Antibody mutations at the interface with UPF0250 protein M5M_07085

The target was UPF0250 protein M5M_07085, from Gammaproteobacteria: MSNQEPPKIEFPCENYPVKIMGDAGDELHALVVEVMERHVDGFHTGLISVRDSSKGRFQSLTVMITATGEDQLQAIFQDLKKNPVVRMVL

The starting antibody Fv, with heavy (HC) and light (LC) chains each numbered sequentially, was: VH: EVQLVQSGAEVKKPGSSVKVSCKASGYTFSDYYLSWVRQAPGQGLEWMGEINIEAGKTYYAQKFQGRVTITADESTSTAYMELSSLRSEDTAVYYCARLHYWLPYYFAYWGQGTLVTVSS VL: NFMLTQPHSVSESPGKTVTISCTRSSGSIDKDLVQWYQQRPGSAPTTVIYRASYRLSGVPDRFSGSIDSSSNSASLTISGLKTEDEADYYCQSFDTDTLDYVFGGGTKLTVL

In silico complex, binder last:
Amino acid sequence: MSNQEPPKIEFPCENYPVKIMGDAGDELHALVVEVMERHVDGFHTGLISVRDSSKGRFQSLTVMITATGEDQLQAIFQDLKKNPVVRMVL
Amino acid sequence: EVQLVQSGAEVKKPGSSVKVSCKASGYTFSDYYLSWVRQAPGQGLEWMGEINIEAGKTYYAQKFQGRVTITADESTSTAYMELSSLRSEDTAVYYCARLHYWLPYYFAYWGQGTLVTVSS
Amino acid sequence: NFMLTQPHSVSESPGKTVTISCTRSSGSIDKDLVQWYQQRPGSAPTTVIYRASYRLSGVPDRFSGSIDSSSNSASLTISGLKTEDEADYYCQSFDTDTLDYVFGGGTKLTVL
């Protein structure tokens, strides 16, 4: 059994970066907005920064949030990963 | 507690295939990707690919594209990695691994590893 | 994919400090995408550091991580070396162009 003990983070945790990587395009952006509006108080699209992959196939969106708890982060990650436009959430 | 329990060691001949299993428990199996990582004797770690179980999508490292197949069976909570056209350099310990629940930066959970030996 | 280059081995005496480098071959190193793993013989890796500098729970504070943008590298520093620190250490990152995980070649730390 090689499980790690989870790290201890004090919540609320300000300026927590959530990185979402997936297929480049408007569908990815719209999903991220929808999920963040559902889970993050005070969210606005100005909190998103976007970087394209060098070949343009993928985009990376970084959203700076105030994380309020482990359950919130888990919910965000699960809602994002349900849509196949999302490849990875970090 | 998350557990990833892998199938036992295998000895294979060059040109054959191997299929390693990874049975997951302690979490909702389809909610998290599972990755496969190997390590040849005395060498480093090498990511092979992963599966998004809920979406049914697989992603493979370029080096293994065409030789590796990753699958999952939700009814048994078991993922599989099959490597074909085996060569002696495929001798390695093969791990399944999963990211942390809400800090998905690192592989937090690892199987015990499965030694696959390829010899004539 | 880019490569992550680590020294093959490092050694130092108990109580001293060692630094293990991890240099990215192309593209800029991203502190949010750098992890460090420790692996003891016969065991799966365990995580020491995530996001370049954040220690996991239970990791002694004598382990620290940093980024040097000018050399495009990350470093793992272990001060006050103990014999139990003897292990292999891997950096790991993520290639945002291909969406692949990339591991460094690994460094064998010997505590003499």

All the structures and binding outcomes here were predicted computationally, and none was measured in an assay.

The first mutant combined HC Asp31Asn in CDR-H1 with HC Ala108Val in CDR-H3. It ranked far lower than the start, which remained the working design. HC Asp31 had only grazed target Gln78 and Lys81, and HC Ala108 had brushed the target's N-terminus. The mutant could not be placed on the target with confidence. Such light contacts did not explain the drop, and neither mutation could be blamed alone.

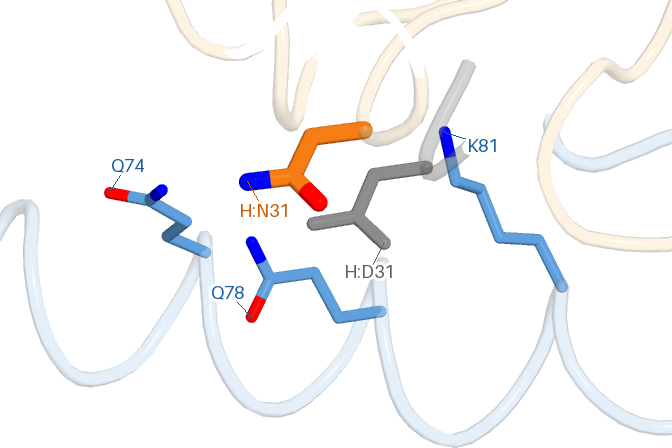
HC Asp31Asn is shown near target Gln74, Gln78 and Lys81, with the old side chain gray, the new one orange and target residues blue. Here and below, any dashes link polar atoms that lie close in one sampled model; the description keeps to bonds found in a majority of the models.

HC Tyr101Glu, in CDR-H3, was predicted to boost binding, and this mutant became the working design. The tyrosine had rested against Gln74 on a target helix, and the glutamate did the same. A slimmer or negatively charged side chain may have suited the site, but the unchanged contact gave no clear reason.

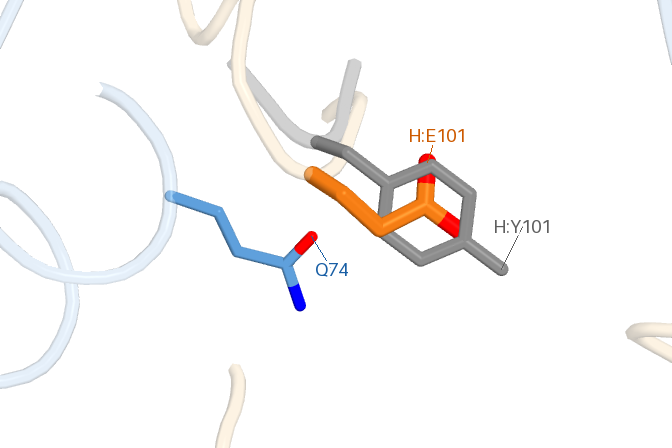
HC Tyr101Glu is shown beside target Gln74.

With LC Thr98Ile, in CDR-L3, the ranking stayed about level, and the threonine was kept. A glancing contact with target Arg87 gave way to an equally faint one with target Phe58. Elsewhere, LC Ser57 gained a backbone hydrogen bond to target Glu5, while HC Trp102 lost its packing against target Phe11. The position probably lay too far out for a more hydrophobic side chain to matter.

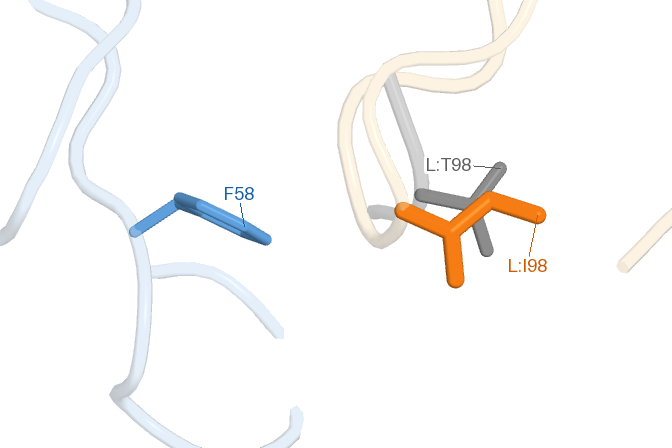
LC Thr98Ile is shown with target Phe58.

Next came LC Asp32Ala in CDR-L1, which ranked lower and was set aside. The aspartate had lain against target Lys19, whereas alanine made no lasting contact with the target. Shortening the side chain likely cost both that packing and a favorable negative charge near the lysine.

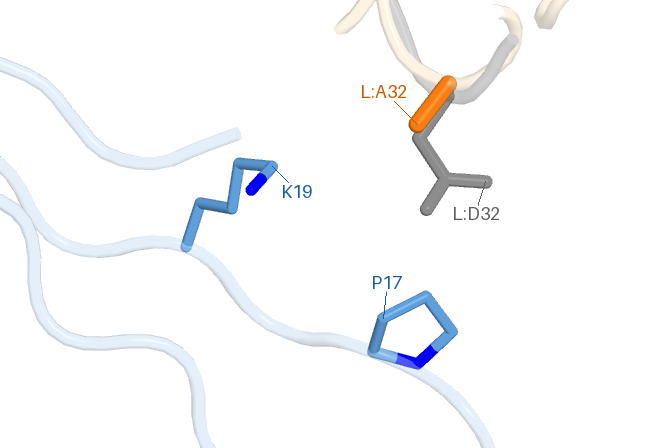
LC Asp32Ala is shown near target Pro17 and Lys19.

LC Tyr101Trp, in CDR-L3, left predicted binding essentially unchanged and was not adopted. Tyrosine had touched target Met88, and the larger indole reached target Leu90 as well. HC Tyr33 also gained packing, but CDR-H1 lost hydrogen bonds to target Gln78 and the backbone of target Val86. The gains and losses may have cancelled.

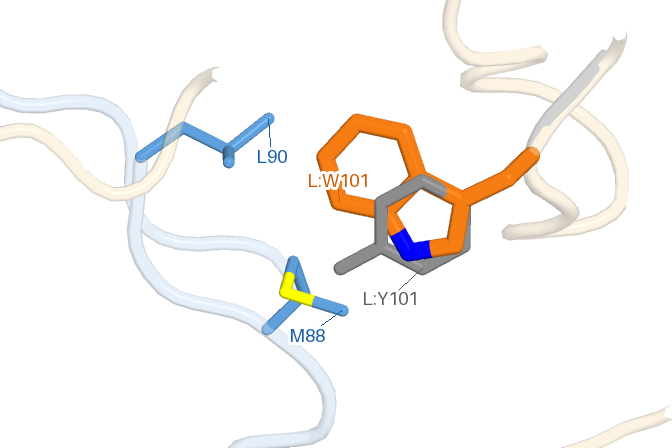
LC Tyr101Trp is shown with target Met88 and Leu90.

The next mutant paired HC Glu50Trp in CDR-H2 with LC Leu33Tyr in CDR-L1. It ranked higher, and both mutations entered the working design. At HC position 50, a salt bridge to target Arg87 was traded for tryptophan packing against target Met88. At LC position 33, tyrosine kept the leucine's contact with target Leu90 and also lay against target Lys19. The backbone of HC Asp31 gained hydrogen bonds to target Gln78 and Lys81, although HC Tyr32 lost its bond to that glutamine. Broad aromatic rings plausibly covered the target's strands better, but neither mutation was tested alone.

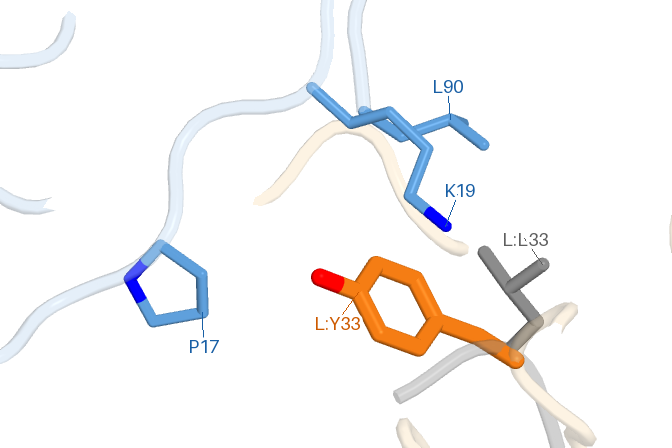
LC Leu33Tyr is shown near target Pro17, Lys19 and Leu90.

HC Tyr33Thr in CDR-H1 was then combined with LC Phe94Leu in CDR-L3. Together they were predicted to diminish binding sharply, and both were dropped. HC Tyr33 had packed against target Lys81 and Arg87 and hydrogen-bonded to the arginine's backbone, while LC Phe94 had covered target Met88 and Leu90. With both rings gone, no reliable binding arrangement emerged. Lost packing was a reasonable suspect, though the share of each mutation was unknown.

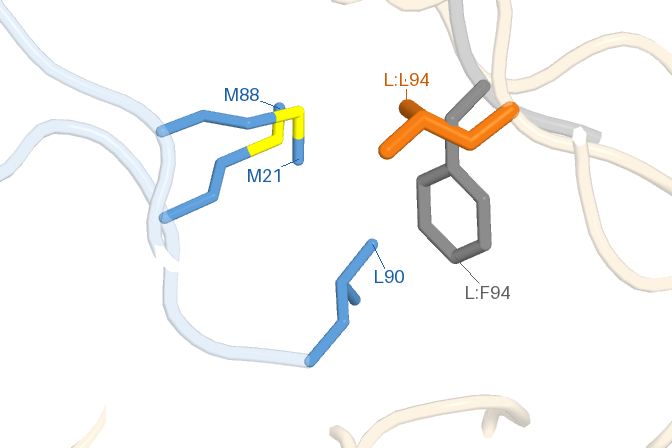
LC Phe94Leu is shown with target Met21, Met88 and Leu90.

At the same CDR-H1 position, HC Tyr33Asp ranked higher and joined the working design. The tyrosine's packing and hydrogen bond were replaced by a salt bridge to target Lys81. HC Trp50 shifted from target Met88 onto target Lys81 and Arg87, the residues the tyrosine had covered. HC Tyr32 regained its hydrogen bond to target Gln78, while HC Asp31 lost its backbone bonds. The aspartate appeared to supply a complementary charge while the tryptophan took over the packing. A ring was therefore not required at HC position 33, although this did not show that threonine had been harmless there.

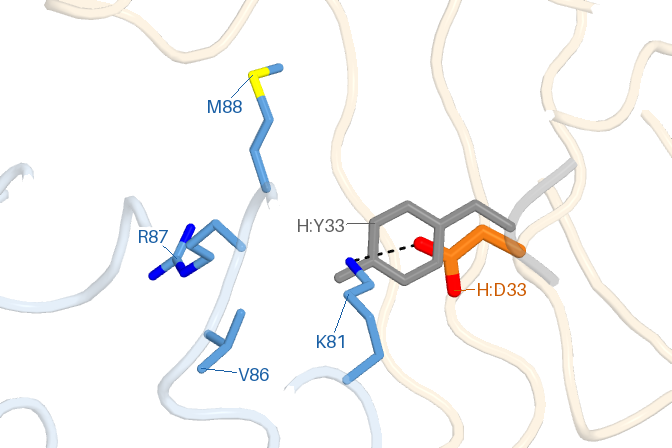
HC Tyr33Asp is shown among target Lys81, Val86, Arg87 and Met88.

LC Asp100Tyr, in CDR-L3, ranked far lower, leaving the working design as it was. The aspartate had only skimmed target Met88, and the tyrosine found no steady partner. Other changes appeared in CDR-H2, where HC Trp50 and Asn52 lost contact with target Lys81 and HC Ala55 left target Pro84. The effect may thus have been indirect, through the shape of the loop or the seating of the antibody.

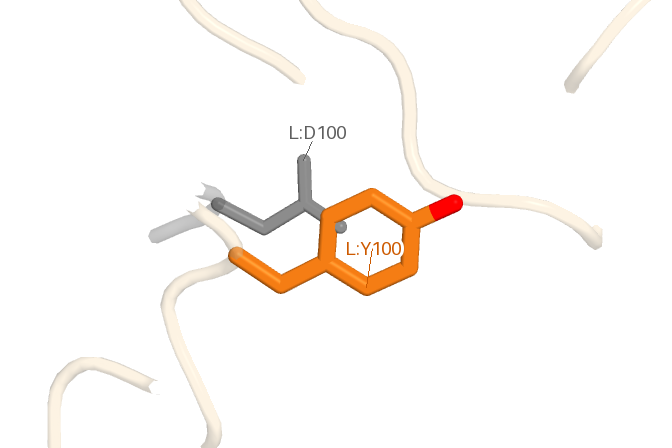
LC Asp100Tyr is shown with no target residue close enough to be drawn.

Also in CDR-L3, LC Phe94Trp was predicted to diminish binding, so phenylalanine stayed. Both rings lay against target Met88 and Leu90, but with tryptophan present, nearby LC Thr96 lost its packing against target Met21. The extra bulk reached no new partner and may have nudged the loop away from a patch that phenylalanine already filled.

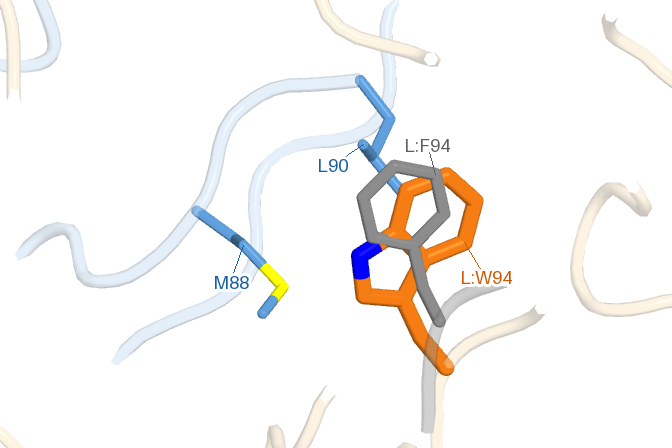
LC Phe94Trp is shown beside target Met88 and Leu90.

The mutant carrying LC Lys31Pro in CDR-L1 ranked lower and was not kept. The lysine's backbone had hydrogen-bonded to target Lys19, whereas proline held no stable contact. Proline restricts the backbone and lacks an amide hydrogen, and either property could have disturbed that bond. LC Asp32 gained a salt bridge to target Lys19, but CDR-H3 lost contacts with target Tyr16 and Val89.

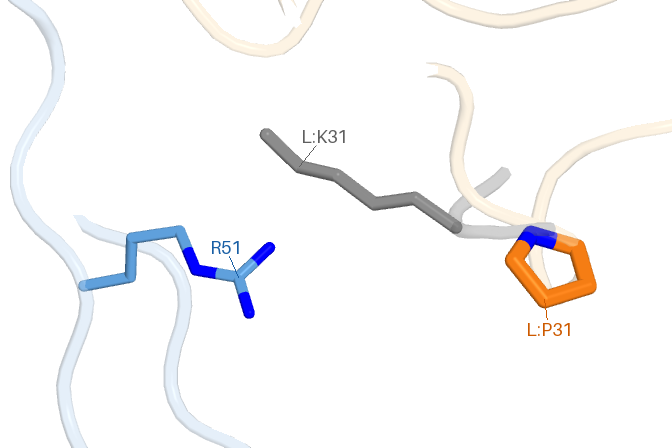
LC Lys31Pro is shown with target Arg51.

In the framework, LC Tyr50Pro was predicted to diminish binding greatly and was discarded. Tyrosine had leaned on target Ile9, while proline met target Pro7 in the same loop. Hydrogen bonds from HC Trp102 to target Glu70 and from LC Lys31 to target Lys19 also disappeared. Losses so widely spread suggested that proline had altered the support for the binding loops.

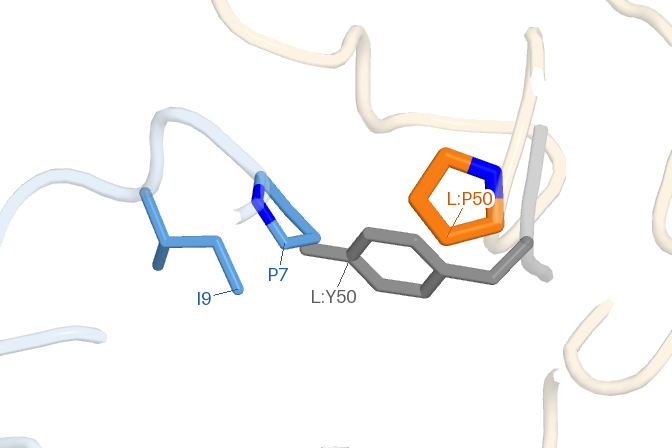
LC Tyr50Pro is shown near target Pro7 and Ile9.

Another mutant joined HC Trp102Ile in CDR-H3 to LC Thr96Asp in CDR-L3. It ranked far lower, and neither mutation was carried forward. Tryptophan had nestled among target Phe11, Glu70, Leu73 and Gln74, with a hydrogen bond to the glutamate. Isoleucine still touched the helix and picked up target Ile9, Tyr16 and Phe77, but lost that bond and target Phe11. At LC position 96, aspartate turned a hydrogen bond with target Arg51 into a salt bridge and gave up packing against target Met21. HC Tyr32 also lost its hydrogen bonds to the helix. The new contacts apparently did not make up for the old, though the two mutations could not be separated.

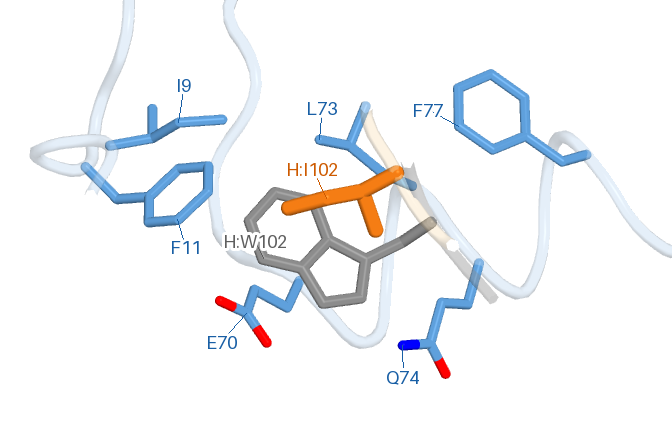
HC Trp102Ile is shown among target Ile9, Phe11, Glu70, Leu73, Gln74 and Phe77.

LC Asp100Gly, in CDR-L3, ranked lower, and the aspartate was retained. Glycine skimmed target Met88 just as aspartate had, yet HC Trp50 and Asn52 again lost their hold on target Lys81. Since both a bulky and a minimal replacement had this effect, the aspartate may have helped to organize the binding site.

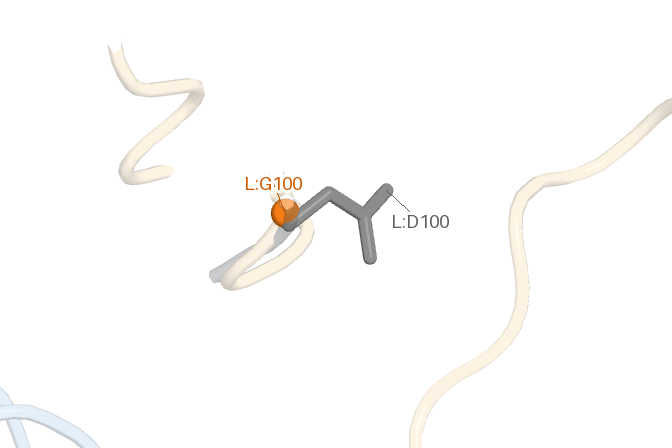
LC Asp100Gly is shown with no target residue near enough to appear.

Back in CDR-H3, HC Glu101Gln was predicted to diminish binding, so glutamate remained. Both side chains rested against target Gln74, and they are nearly the same size. Glutamate's advantage over both glutamine and tyrosine therefore pointed to its negative charge, although no salt bridge was seen to account for it.

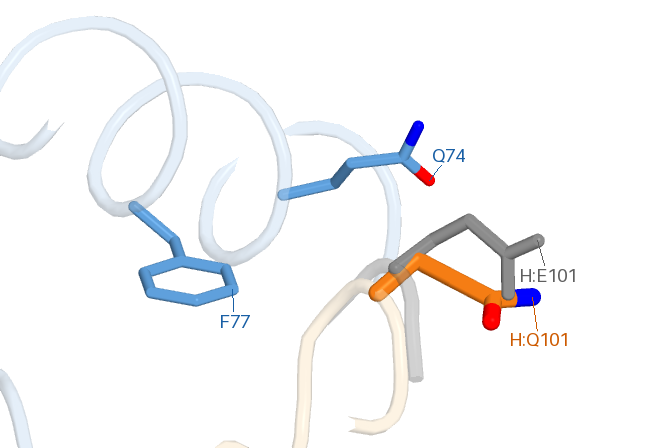
HC Glu101Gln is shown beside target Gln74 and Phe77.

The best design overall carried HC Tyr33Asp, HC Glu50Trp, HC Tyr101Glu and LC Leu33Tyr. It ranked far higher than the start, and its interface was predicted with confidence.

Its sequence was: VH: EVQLVQSGAEVKKPGSSVKVSCKASGYTFSDYDLSWVRQAPGQGLEWMGWINIEAGKTYYAQKFQGRVTITADESTSTAYMELSSLRSEDTAVYYCARLHEWLPYYFAYWGQGTLVTVSS VL: NFMLTQPHSVSESPGKTVTISCTRSSGSIDKDYVQWYQQRPGSAPTTVIYRASYRLSGVPDRFSGSIDSSSNSASLTISGLKTEDEADYYCQSFDTDTLDYVFGGGTKLTVL

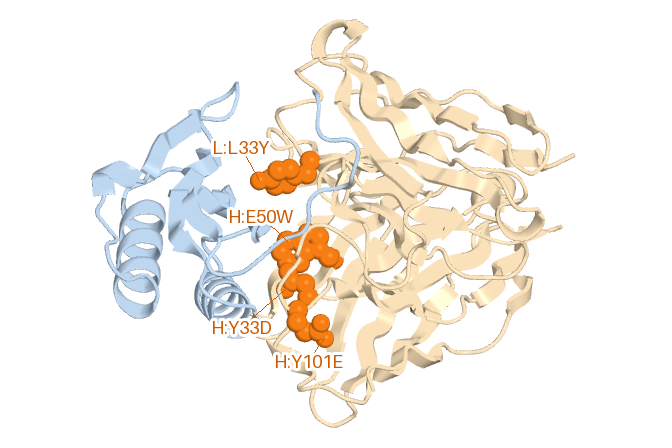
The whole final complex is shown with the target pale blue, the binder pale orange and the side chains that differ from the start as orange spheres.

Along the target's helix, the predictions favored acidic side chains, with HC Asp33 pairing with target Lys81 and HC Glu101 beside target Gln74. They also favored designs with tryptophan at HC position 102, against target Phe11, Glu70 and Leu73, and at HC position 50, across target Lys81 and Arg87. On the target's strands they favored aromatic cover of Lys19, Met88 and Leu90, supplied by LC Tyr33, LC Phe94 and either tyrosine or tryptophan at LC position 101. The evidence for the two HC tryptophans and LC Tyr33 came only from paired mutations.

The predictions also favored keeping aspartate at LC positions 32 and 100, even where direct contact was sparse. They argued against proline at LC positions 31 and 50, a larger ring at LC position 94, and removing the charge at HC position 101.